User: What surface does this nanobody cover on its target, an HTH domain protein from Halobacteria?

Target sequence: MRIRRGEFERIRTVLAEADPDEPLTAREILDLLDEHGESFDSAHRVATVLGREADAGPIEVVDGQPYRYRLGEEAR

Starting nanobody: QLQLVESGGGLVQAGGSMRLSCAASGTIRRYYMGWHRQAPGKQRELVAKIFGRAPIYDDSVKGRFTISRDNTKNTVYLQMNSLKVEDTAVYYCAAKSIGNPGLEYWGQGTQVTVSS

Structure prediction before any mutation:
Amino acid sequence: MRIRRGEFERIRTVLAEADPDEPLTAREILDLLDEHGESFDSAHRVATVLGREADAGPIEVVDGQPYRYRLGEEAR
Amino acid sequence: QLQLVESGGGLVQAGGSMRLSCAASGTIRRYYMGWHRQAPGKQRELVAKIFGRAPIYDDSVKGRFTISRDNTKNTVYLQMNSLKVEDTAVYYCAAKSIGNPGLEYWGQGTQVTVSS
Repeated sequence: MRIRRGEFERIRTVLAEADPDEPLTAREILDLLDEHGESFDSAHRVATVLGREADAGPIEVVDGQPYRYRLGEEAR
Repeated sequence: QLQLVESGGGLVQAGGSMRLSCAASGTIRRYYMGWHRQAPGKQRELVAKIFGRAPIYDDSVKGRFTISRDNTKNTVYLQMNSLKVEDTAVYYCAAKSIGNPGLEYWGQGTQVTVSS
């Protein structure tokens, strides 16, 4: 039986490994995920998952057009 | 428009080491920076790429080559150890935008020749 990771943990793992110098847009994160074997349906889905985690605390959202995202220090 | 200039190529004996550099004319932070190579009569192939601190290597170079980047100098490096004759190729630096498919830039290449 394989353990399946949730959508946020799949994103968190790739972001932690890459440890980007700057916050990334949902589109940029989608492409990063794909390059690392973690496919998501759309940038919108990535943004939905990360937006929910901003309210919960592990994701920092940088205001702008479009929004950008980075891991909070505790989620690393 | 991002411009990429490779340097560091040349002639080296098998078993030796060589370090390639790629200087970019602007920030590299939002690109997959990579090295590709093209041997005579063969198609260009990925050698290594990196975004942030997460490198990806072709299986043929794992354990021998190391890609790294310095965002403050907008420079990407390829350290090549335990070189083999089959590593002989023109090596190209490439920048491929994350988030904007089709936006990519290439250097003009540097020759690496490994003699036995």

Model: It covers an acidic face formed by two helices and the loop between them. The target's Asp19, Asp21, Glu22, Glu28, Asp31 and Glu35 lie around a nonpolar patch of Pro20, Leu24 and Leu32. Every structure and change in binding described here is predicted, not measured. Numbering runs sequentially along each chain, without an antibody scheme.

User: Each round mutates the parent sequence, the best binder so far. True or false: Phe51Lys would cost it some binding.

Model: True, predicted binding falls sharply. Phe51, in CDR2, rests against the target's Pro20, Leu24 and Leu32. Lysine yields no reliable bound structure, probably because it brings a charge to that nonpolar patch.

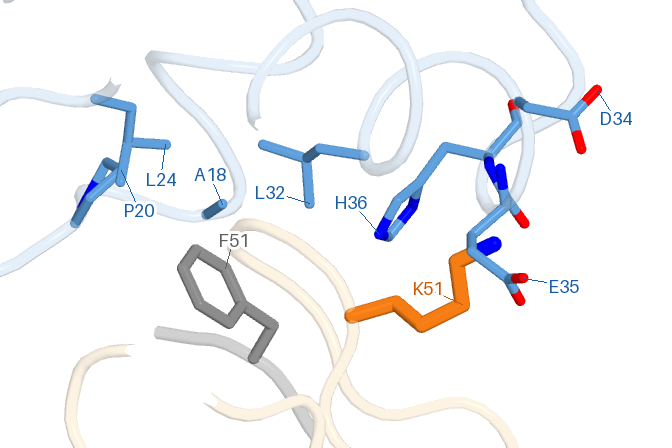
Phe51Lys overlaid on the parent pose near target Pro20, Leu24 and Leu32, with the old side chain gray, the new one orange and target residues blue. Here and below, any dashes link polar atoms that lie close in one sampled model; the text goes by what most predictions agree on, which may be fewer bonds.

User: What does Ala54Ile/Gly99Trp do to the strength of the complex?

Model: It is predicted to weaken it greatly. Ala54 in CDR2 touches target Glu17 and Ala18, while the backbone of Gly99 in CDR3 hydrogen-bonds to target Asp31. The variant cannot be placed with confidence. Added bulk may crowd either site, but neither mutation can be blamed alone.

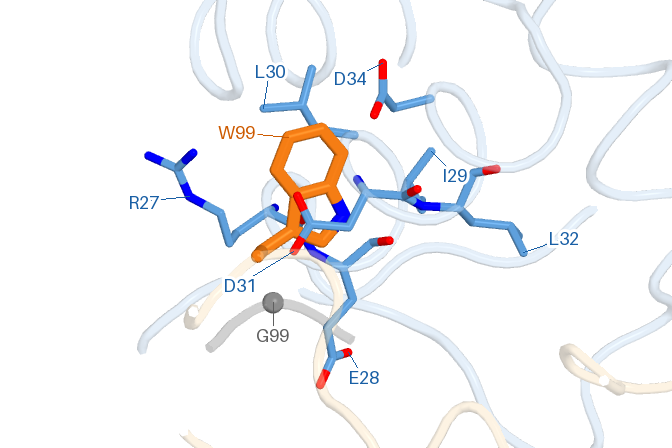
Gly99Trp overlaid on the parent pose near target Asp31.

User: Tighter or looser binding after Gly52Asp?

Model: Looser, by prediction. Gly52 in CDR2 only grazes target Ala18. Aspartate reaches target Pro20 and hydrogen-bonds to the backbone of target Asp21, but sits near that residue's negative charge. The binder's Arg53 gains a salt bridge to Asp21 and a hydrogen bond to the target's Asp19 backbone, while binder Arg69 loses its bridge to Asp21. Repulsion may outweigh the gains.

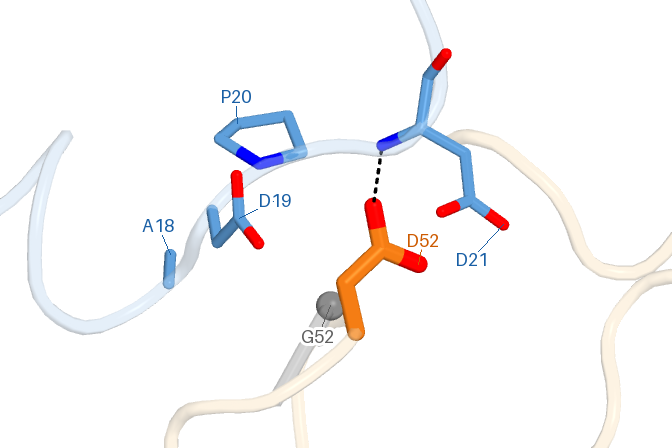
Gly52Asp beside target Pro20 and Asp21.

User: Is the Phe51Trp variant better, worse or the same as the parent sequence?

Model: Far worse in predicted binding. Phenylalanine's fit against target Pro20, Leu24 and Leu32 gives way to an uncertain placement. Tryptophan is also aromatic, so its larger double ring is the likely difficulty.

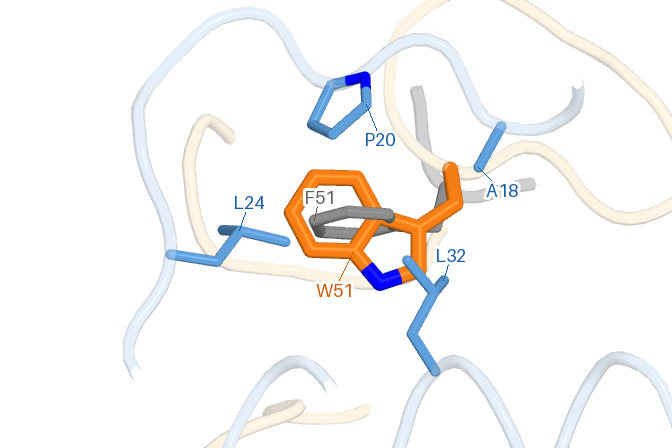
Phe51Trp with target Pro20, Leu24 and Leu32.

User: Tell me whether Arg53Ile leaves the nanobody binding better or worse.

Model: Much worse, as modelled. Arg53 in CDR2 makes a backbone-to-backbone hydrogen bond with target Ala18 and a salt bridge with target Asp19. No dependable complex emerges with isoleucine, plausibly because it cannot pair with the aspartate.

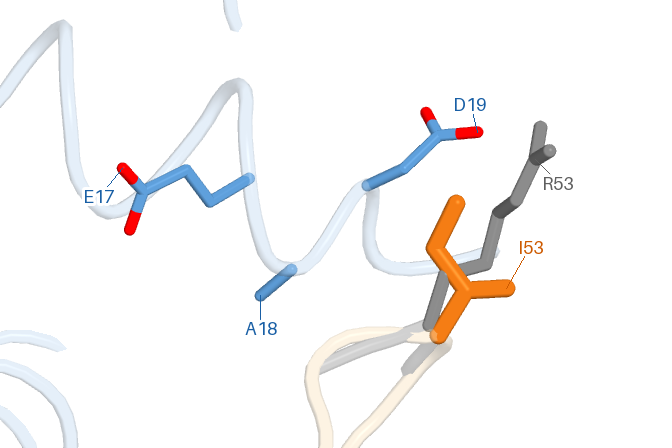
Arg53Ile near target Ala18 and Asp19.

User: Does Ile98Tyr weaken or strengthen the binder's grip?

Model: It weakens the predicted grip severely. Ile98 in CDR3 lies against target Glu28, whereas the tyrosine variant has no trustworthy pose. A long, rigid ring may not fit where the compact branched chain does.

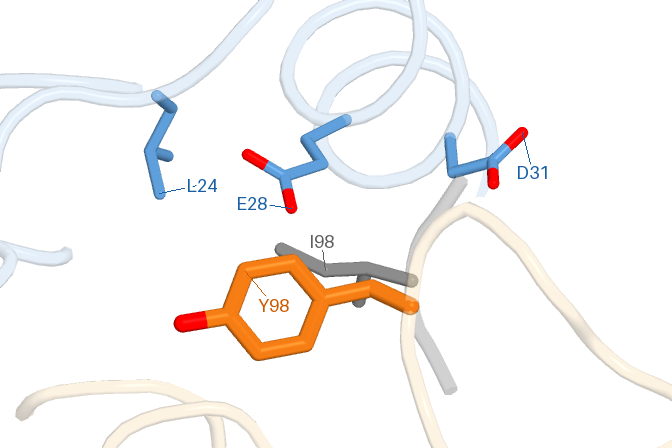
Ile98Tyr near target Leu24, Glu28 and Asp31.

User: True or false: Arg29Lys/Arg30Trp would cost some binding.

Model: True, a loss is predicted. In CDR1, Arg29 forms a salt bridge with target Asp21, and Arg30 with target Glu22 and Glu28, although it also sits near the target's positive Arg68. Afterwards Lys29 pairs with Glu22 instead, and Trp30 merely leans on that glutamate. Losing Arg30's bridges could explain the result, but this round does not separate the mutations.

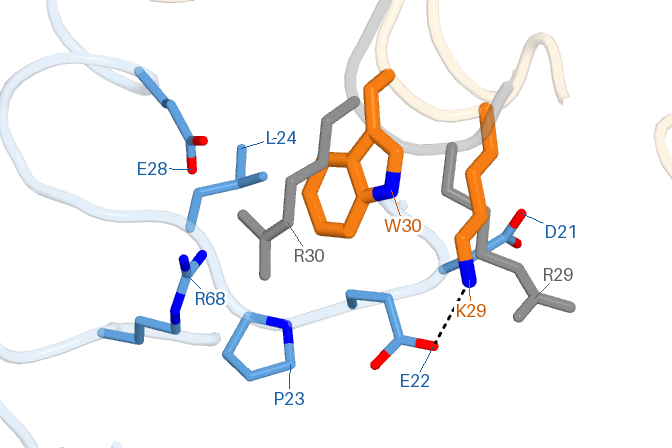
Arg29Lys/Arg30Trp with target Asp21, Glu22, Glu28 and Arg68.

User: What does Phe51Asp do to the strength of the complex?

Model: It weakens the modelled complex drastically. The ring covering target Pro20, Leu24 and Leu32 is gone, and no convincing pose remains. A short, negative side chain seems poorly suited to both the nonpolar patch and its acidic surroundings.

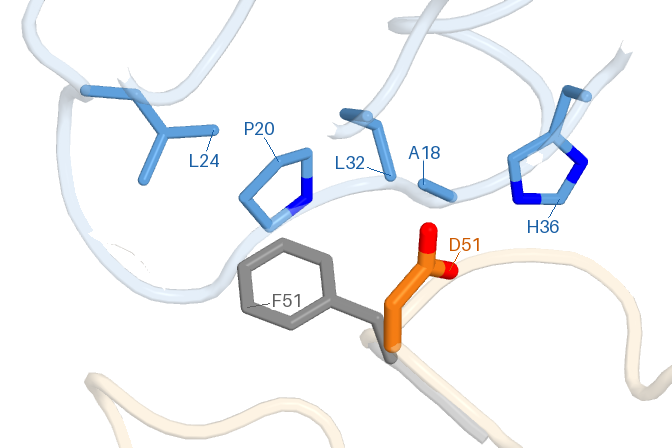
Phe51Asp overlaid on the parent pose near target Pro20, Leu24 and Leu32.

User: Tighter or looser after Ile98Arg?

Model: Far looser, the prediction says. Isoleucine touches target Glu28, and arginine could in principle pair with that acid, yet the variant finds no reliable placement. Shape may matter more than charge here.

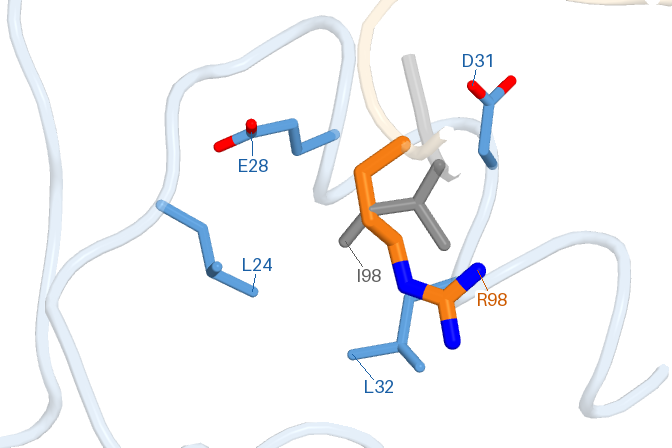
Ile98Arg near target Glu28, Asp31 and Leu32.

User: Is Ser97Arg better, worse or the same for binding?

Model: Better, by prediction, and it becomes the parent sequence. Ser97 in CDR3 has no lasting target contact, while arginine reaches target Glu28 to form a salt bridge. The binder's Ile98 also gains contact with target Asp31, though binder Arg69 loses its bridge to target Asp21. The new charge pair probably helps anchor CDR3.

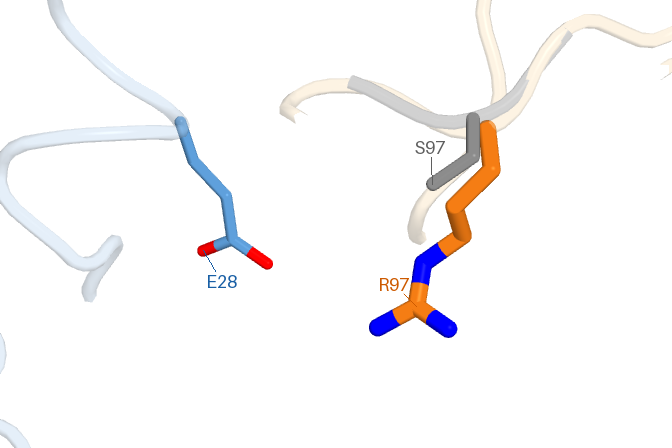
Ser97Arg beside target Glu28.

User: Tell me whether Phe51Leu binds better or worse than this parent sequence.

Model: Far worse, as computed. Leucine keeps the contact with target Leu32 but misses Pro20 and Leu24, and binder Ile98 loses contact with target Asp31. Being hydrophobic is apparently not enough without the ring's reach.

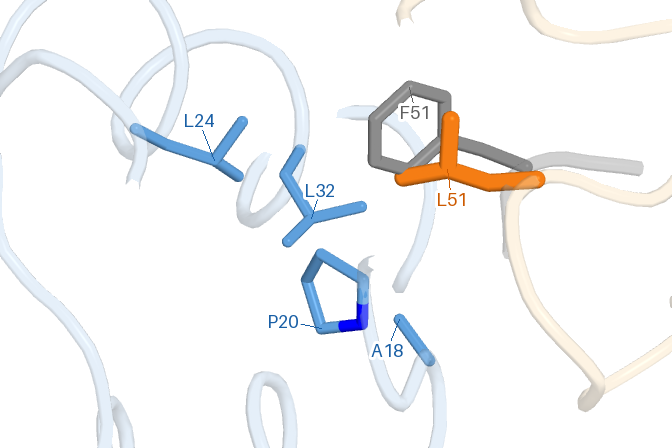
Phe51Leu with target Pro20, Leu24 and Leu32.

User: Does Ile98Phe weaken or strengthen the grip?

Model: It is expected to weaken it greatly. Ile98 now nestles against target Glu28, Asp31 and Leu32, while phenylalanine leaves the binding pose uncertain. Since this ring is nonpolar too, size or shape is the likelier cause.

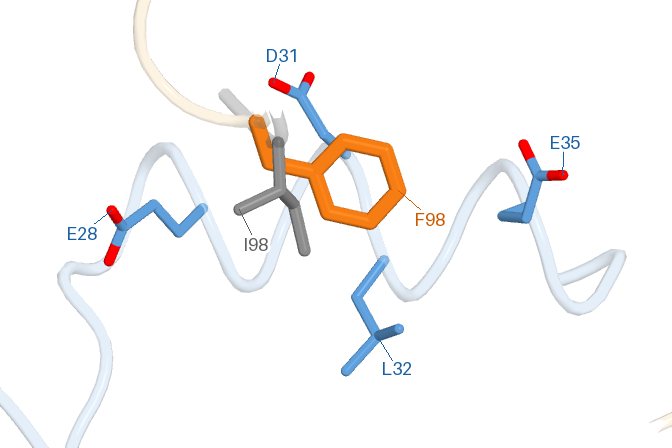
Ile98Phe near target Glu28, Asp31 and Leu32.

User: True or false: Tyr32Ala would cost some binding.

Model: True, and the predicted loss is large. Tyr32 in CDR1 lies against target Leu32 and Glu35 and hydrogen-bonds to target His36. Alanine keeps none of this, and binder Ile98 also loses touch with target Leu32. A methyl group probably leaves a gap.

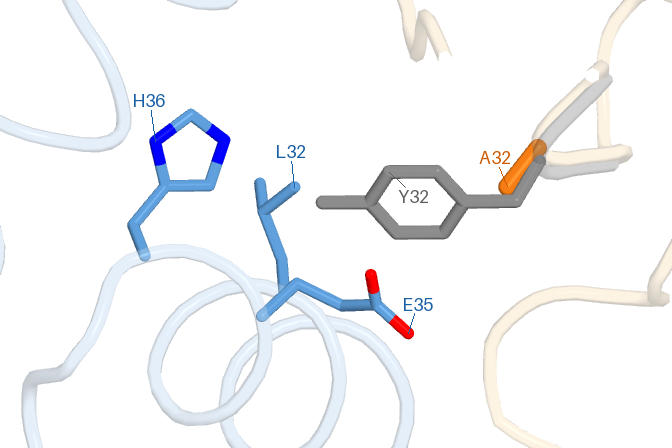
Tyr32Ala with target Leu32, Glu35 and His36.

User: What does Arg53Lys do to the strength of the complex?

Model: It strengthens the modelled complex and is carried forward. Lysine preserves the backbone hydrogen bond to target Ala18 and the salt bridge to target Asp19, and adds packing against that aspartate. Its slimmer tip may fit more easily, though the contacts differ too little to be sure.

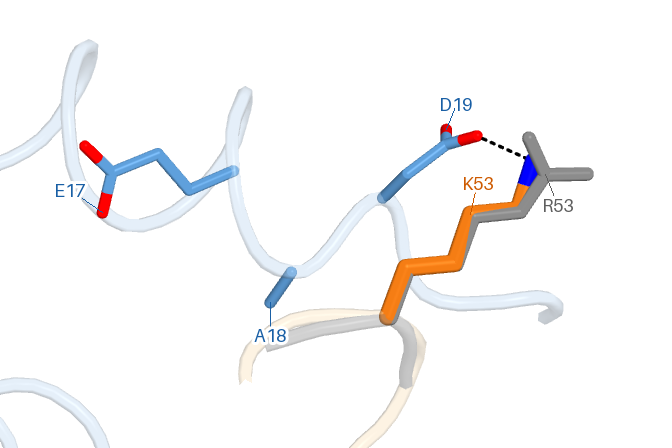
Arg53Lys near target Ala18 and Asp19.

User: Tighter or looser after Phe51Tyr?

Model: Looser, in the prediction. Both rings touch target Pro20, Leu24 and Leu32, so the contacts do not explain the loss. There may be a cost to placing a hydroxyl against this nonpolar patch.

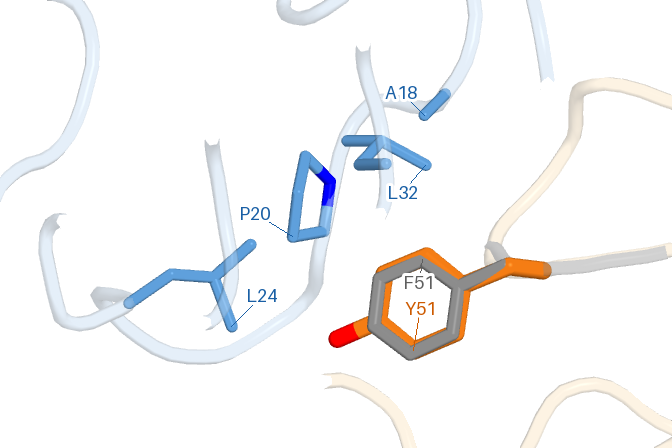
Phe51Tyr with target Pro20, Leu24 and Leu32.

User: Is Arg29Lys/Gly102Glu better, worse or the same as the parent sequence?

Model: Predicted binding is better, and both mutations are kept. Lys29 rests against target Asp21 without arginine's salt bridge, while the binder's framework Arg69 regains its own bridge to that residue. Position 102 in CDR3 has no consistent target contact before or after. The exchange at Asp21 may help, but neither mutation earns the credit alone.

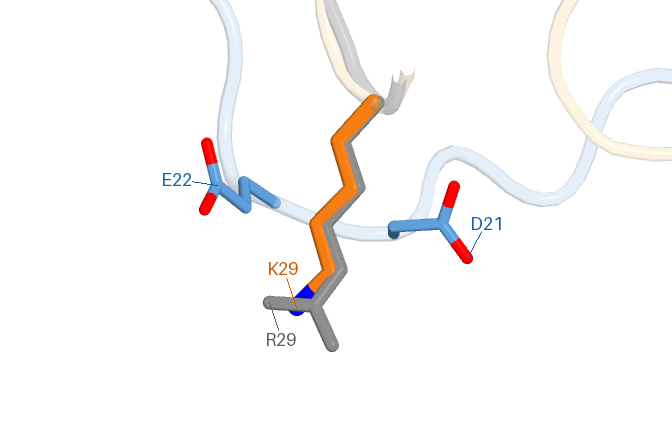
Arg29Lys beside target Asp21 and Glu22.

User: Tell me whether Tyr32Val/Lys53Arg leaves binding better or worse.

Model: Neither; predicted binding is about equal, so the parent sequence stays. Valine keeps contact with target Glu35 but gives up target Leu32 and His36, and Arg53 makes the same contacts as lysine. Binder Lys96 gains a salt bridge to Glu35, while binder Lys29 leaves target Asp21. That new bridge may offset the missing ring.

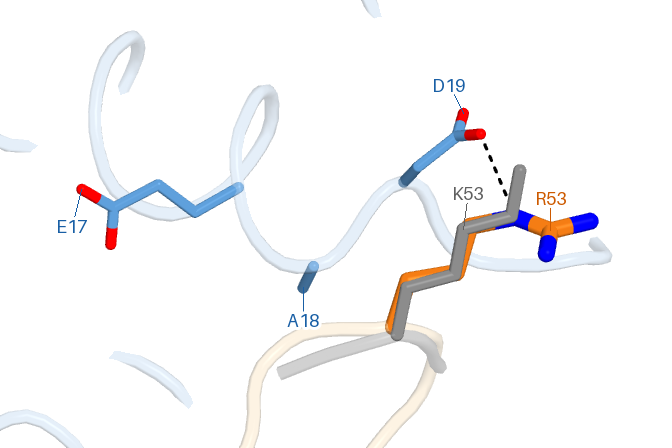
Lys53Arg near target Ala18 and Asp19.

User: Does Gly52His weaken or strengthen the grip?

Model: It weakens the predicted grip. Glycine just brushes target Ala18 and Asp19, whereas histidine presses on target Pro20. Binder Lys29 gains a salt bridge to target Asp21, but the framework's Arg69 and Asn71 lose their salt bridge and hydrogen bond to it. As with aspartate, a side chain here seems to disturb the network around Asp21.

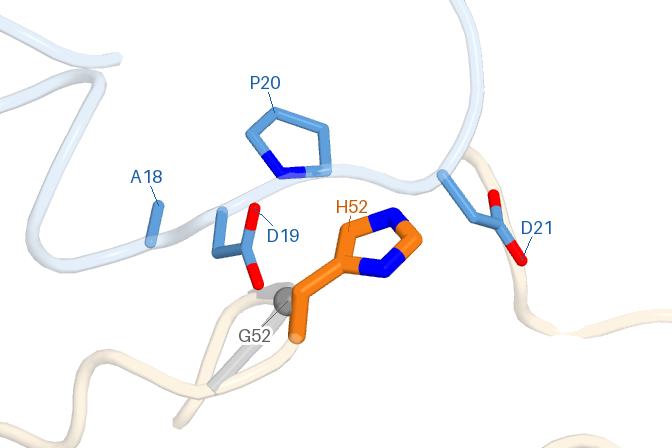
Gly52His beside target Pro20 and Asp21.

User: True or false: Tyr32Val/Arg97Asn would cost some binding.

Model: False; predicted binding is retained, and the parent sequence is unchanged. Of tyrosine's partners, valine again keeps only target Glu35, and binder Lys96 again bridges to it. Asn97 loses the bridge to target Glu28, and binder Lys29 leaves target Asp21. Lys96 may compensate, so Arg97 appears dispensable in this combination.

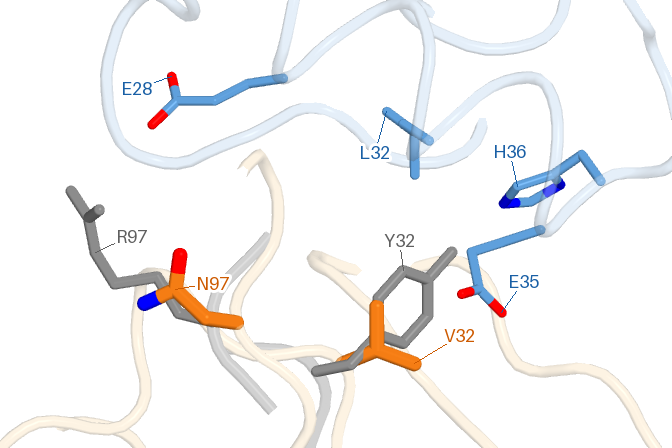
Tyr32Val/Arg97Asn with target Glu28, Leu32, Glu35 and His36.

User: Which variant ranks highest overall?

Model: The one carrying Arg29Lys/Arg53Lys/Ser97Arg/Gly102Glu. It is predicted to bind far better than the starting nanobody, and its interface is modelled with confidence.

Its sequence: QLQLVESGGGLVQAGGSMRLSCAASGTIKRYYMGWHRQAPGKQRELVAKIFGKAPIYDDSVKGRFTISRDNTKNTVYLQMNSLKVEDTAVYYCAAKRIGNPELEYWGQGTQVTVSS

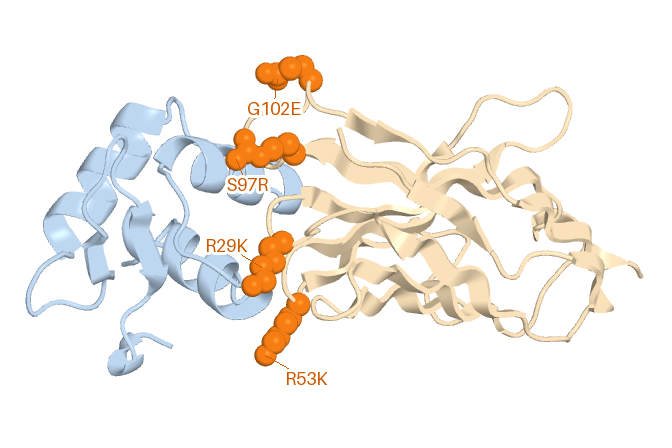
The whole final complex, with the target pale blue, the binder pale orange and side chains that differ from the start as orange spheres.

User: What does this target want from a binder?

Model: The predictions favor a closely fitted nonpolar center. Binder Phe51 spans target Pro20, Leu24 and Leu32, and outranks leucine, tyrosine, tryptophan, lysine and aspartate. Binder position 98 suits isoleucine over aromatic rings or arginine, and position 52 suits glycine over aspartate or histidine. Binder Tyr32 covers target Leu32, Glu35 and His36; alanine there is costly, although valine is tolerated in two combinations where Lys96 reaches Glu35.

Around that center, they favor positive binder side chains facing target acids: Lys53 with Asp19, Arg97 with Glu28 and probably Arg30 with Glu22. The binder's Lys49 and Arg69 also pair with target Glu35 and Asp21, though no round mutates them. Lys29 and Glu102 in the binder are supported only as a pair. The predictions argue against putting charge or extra bulk in the center, enlarging binder Ala54 and Gly99 together, or trading the positive charge at binder position 53 for a nonpolar side chain.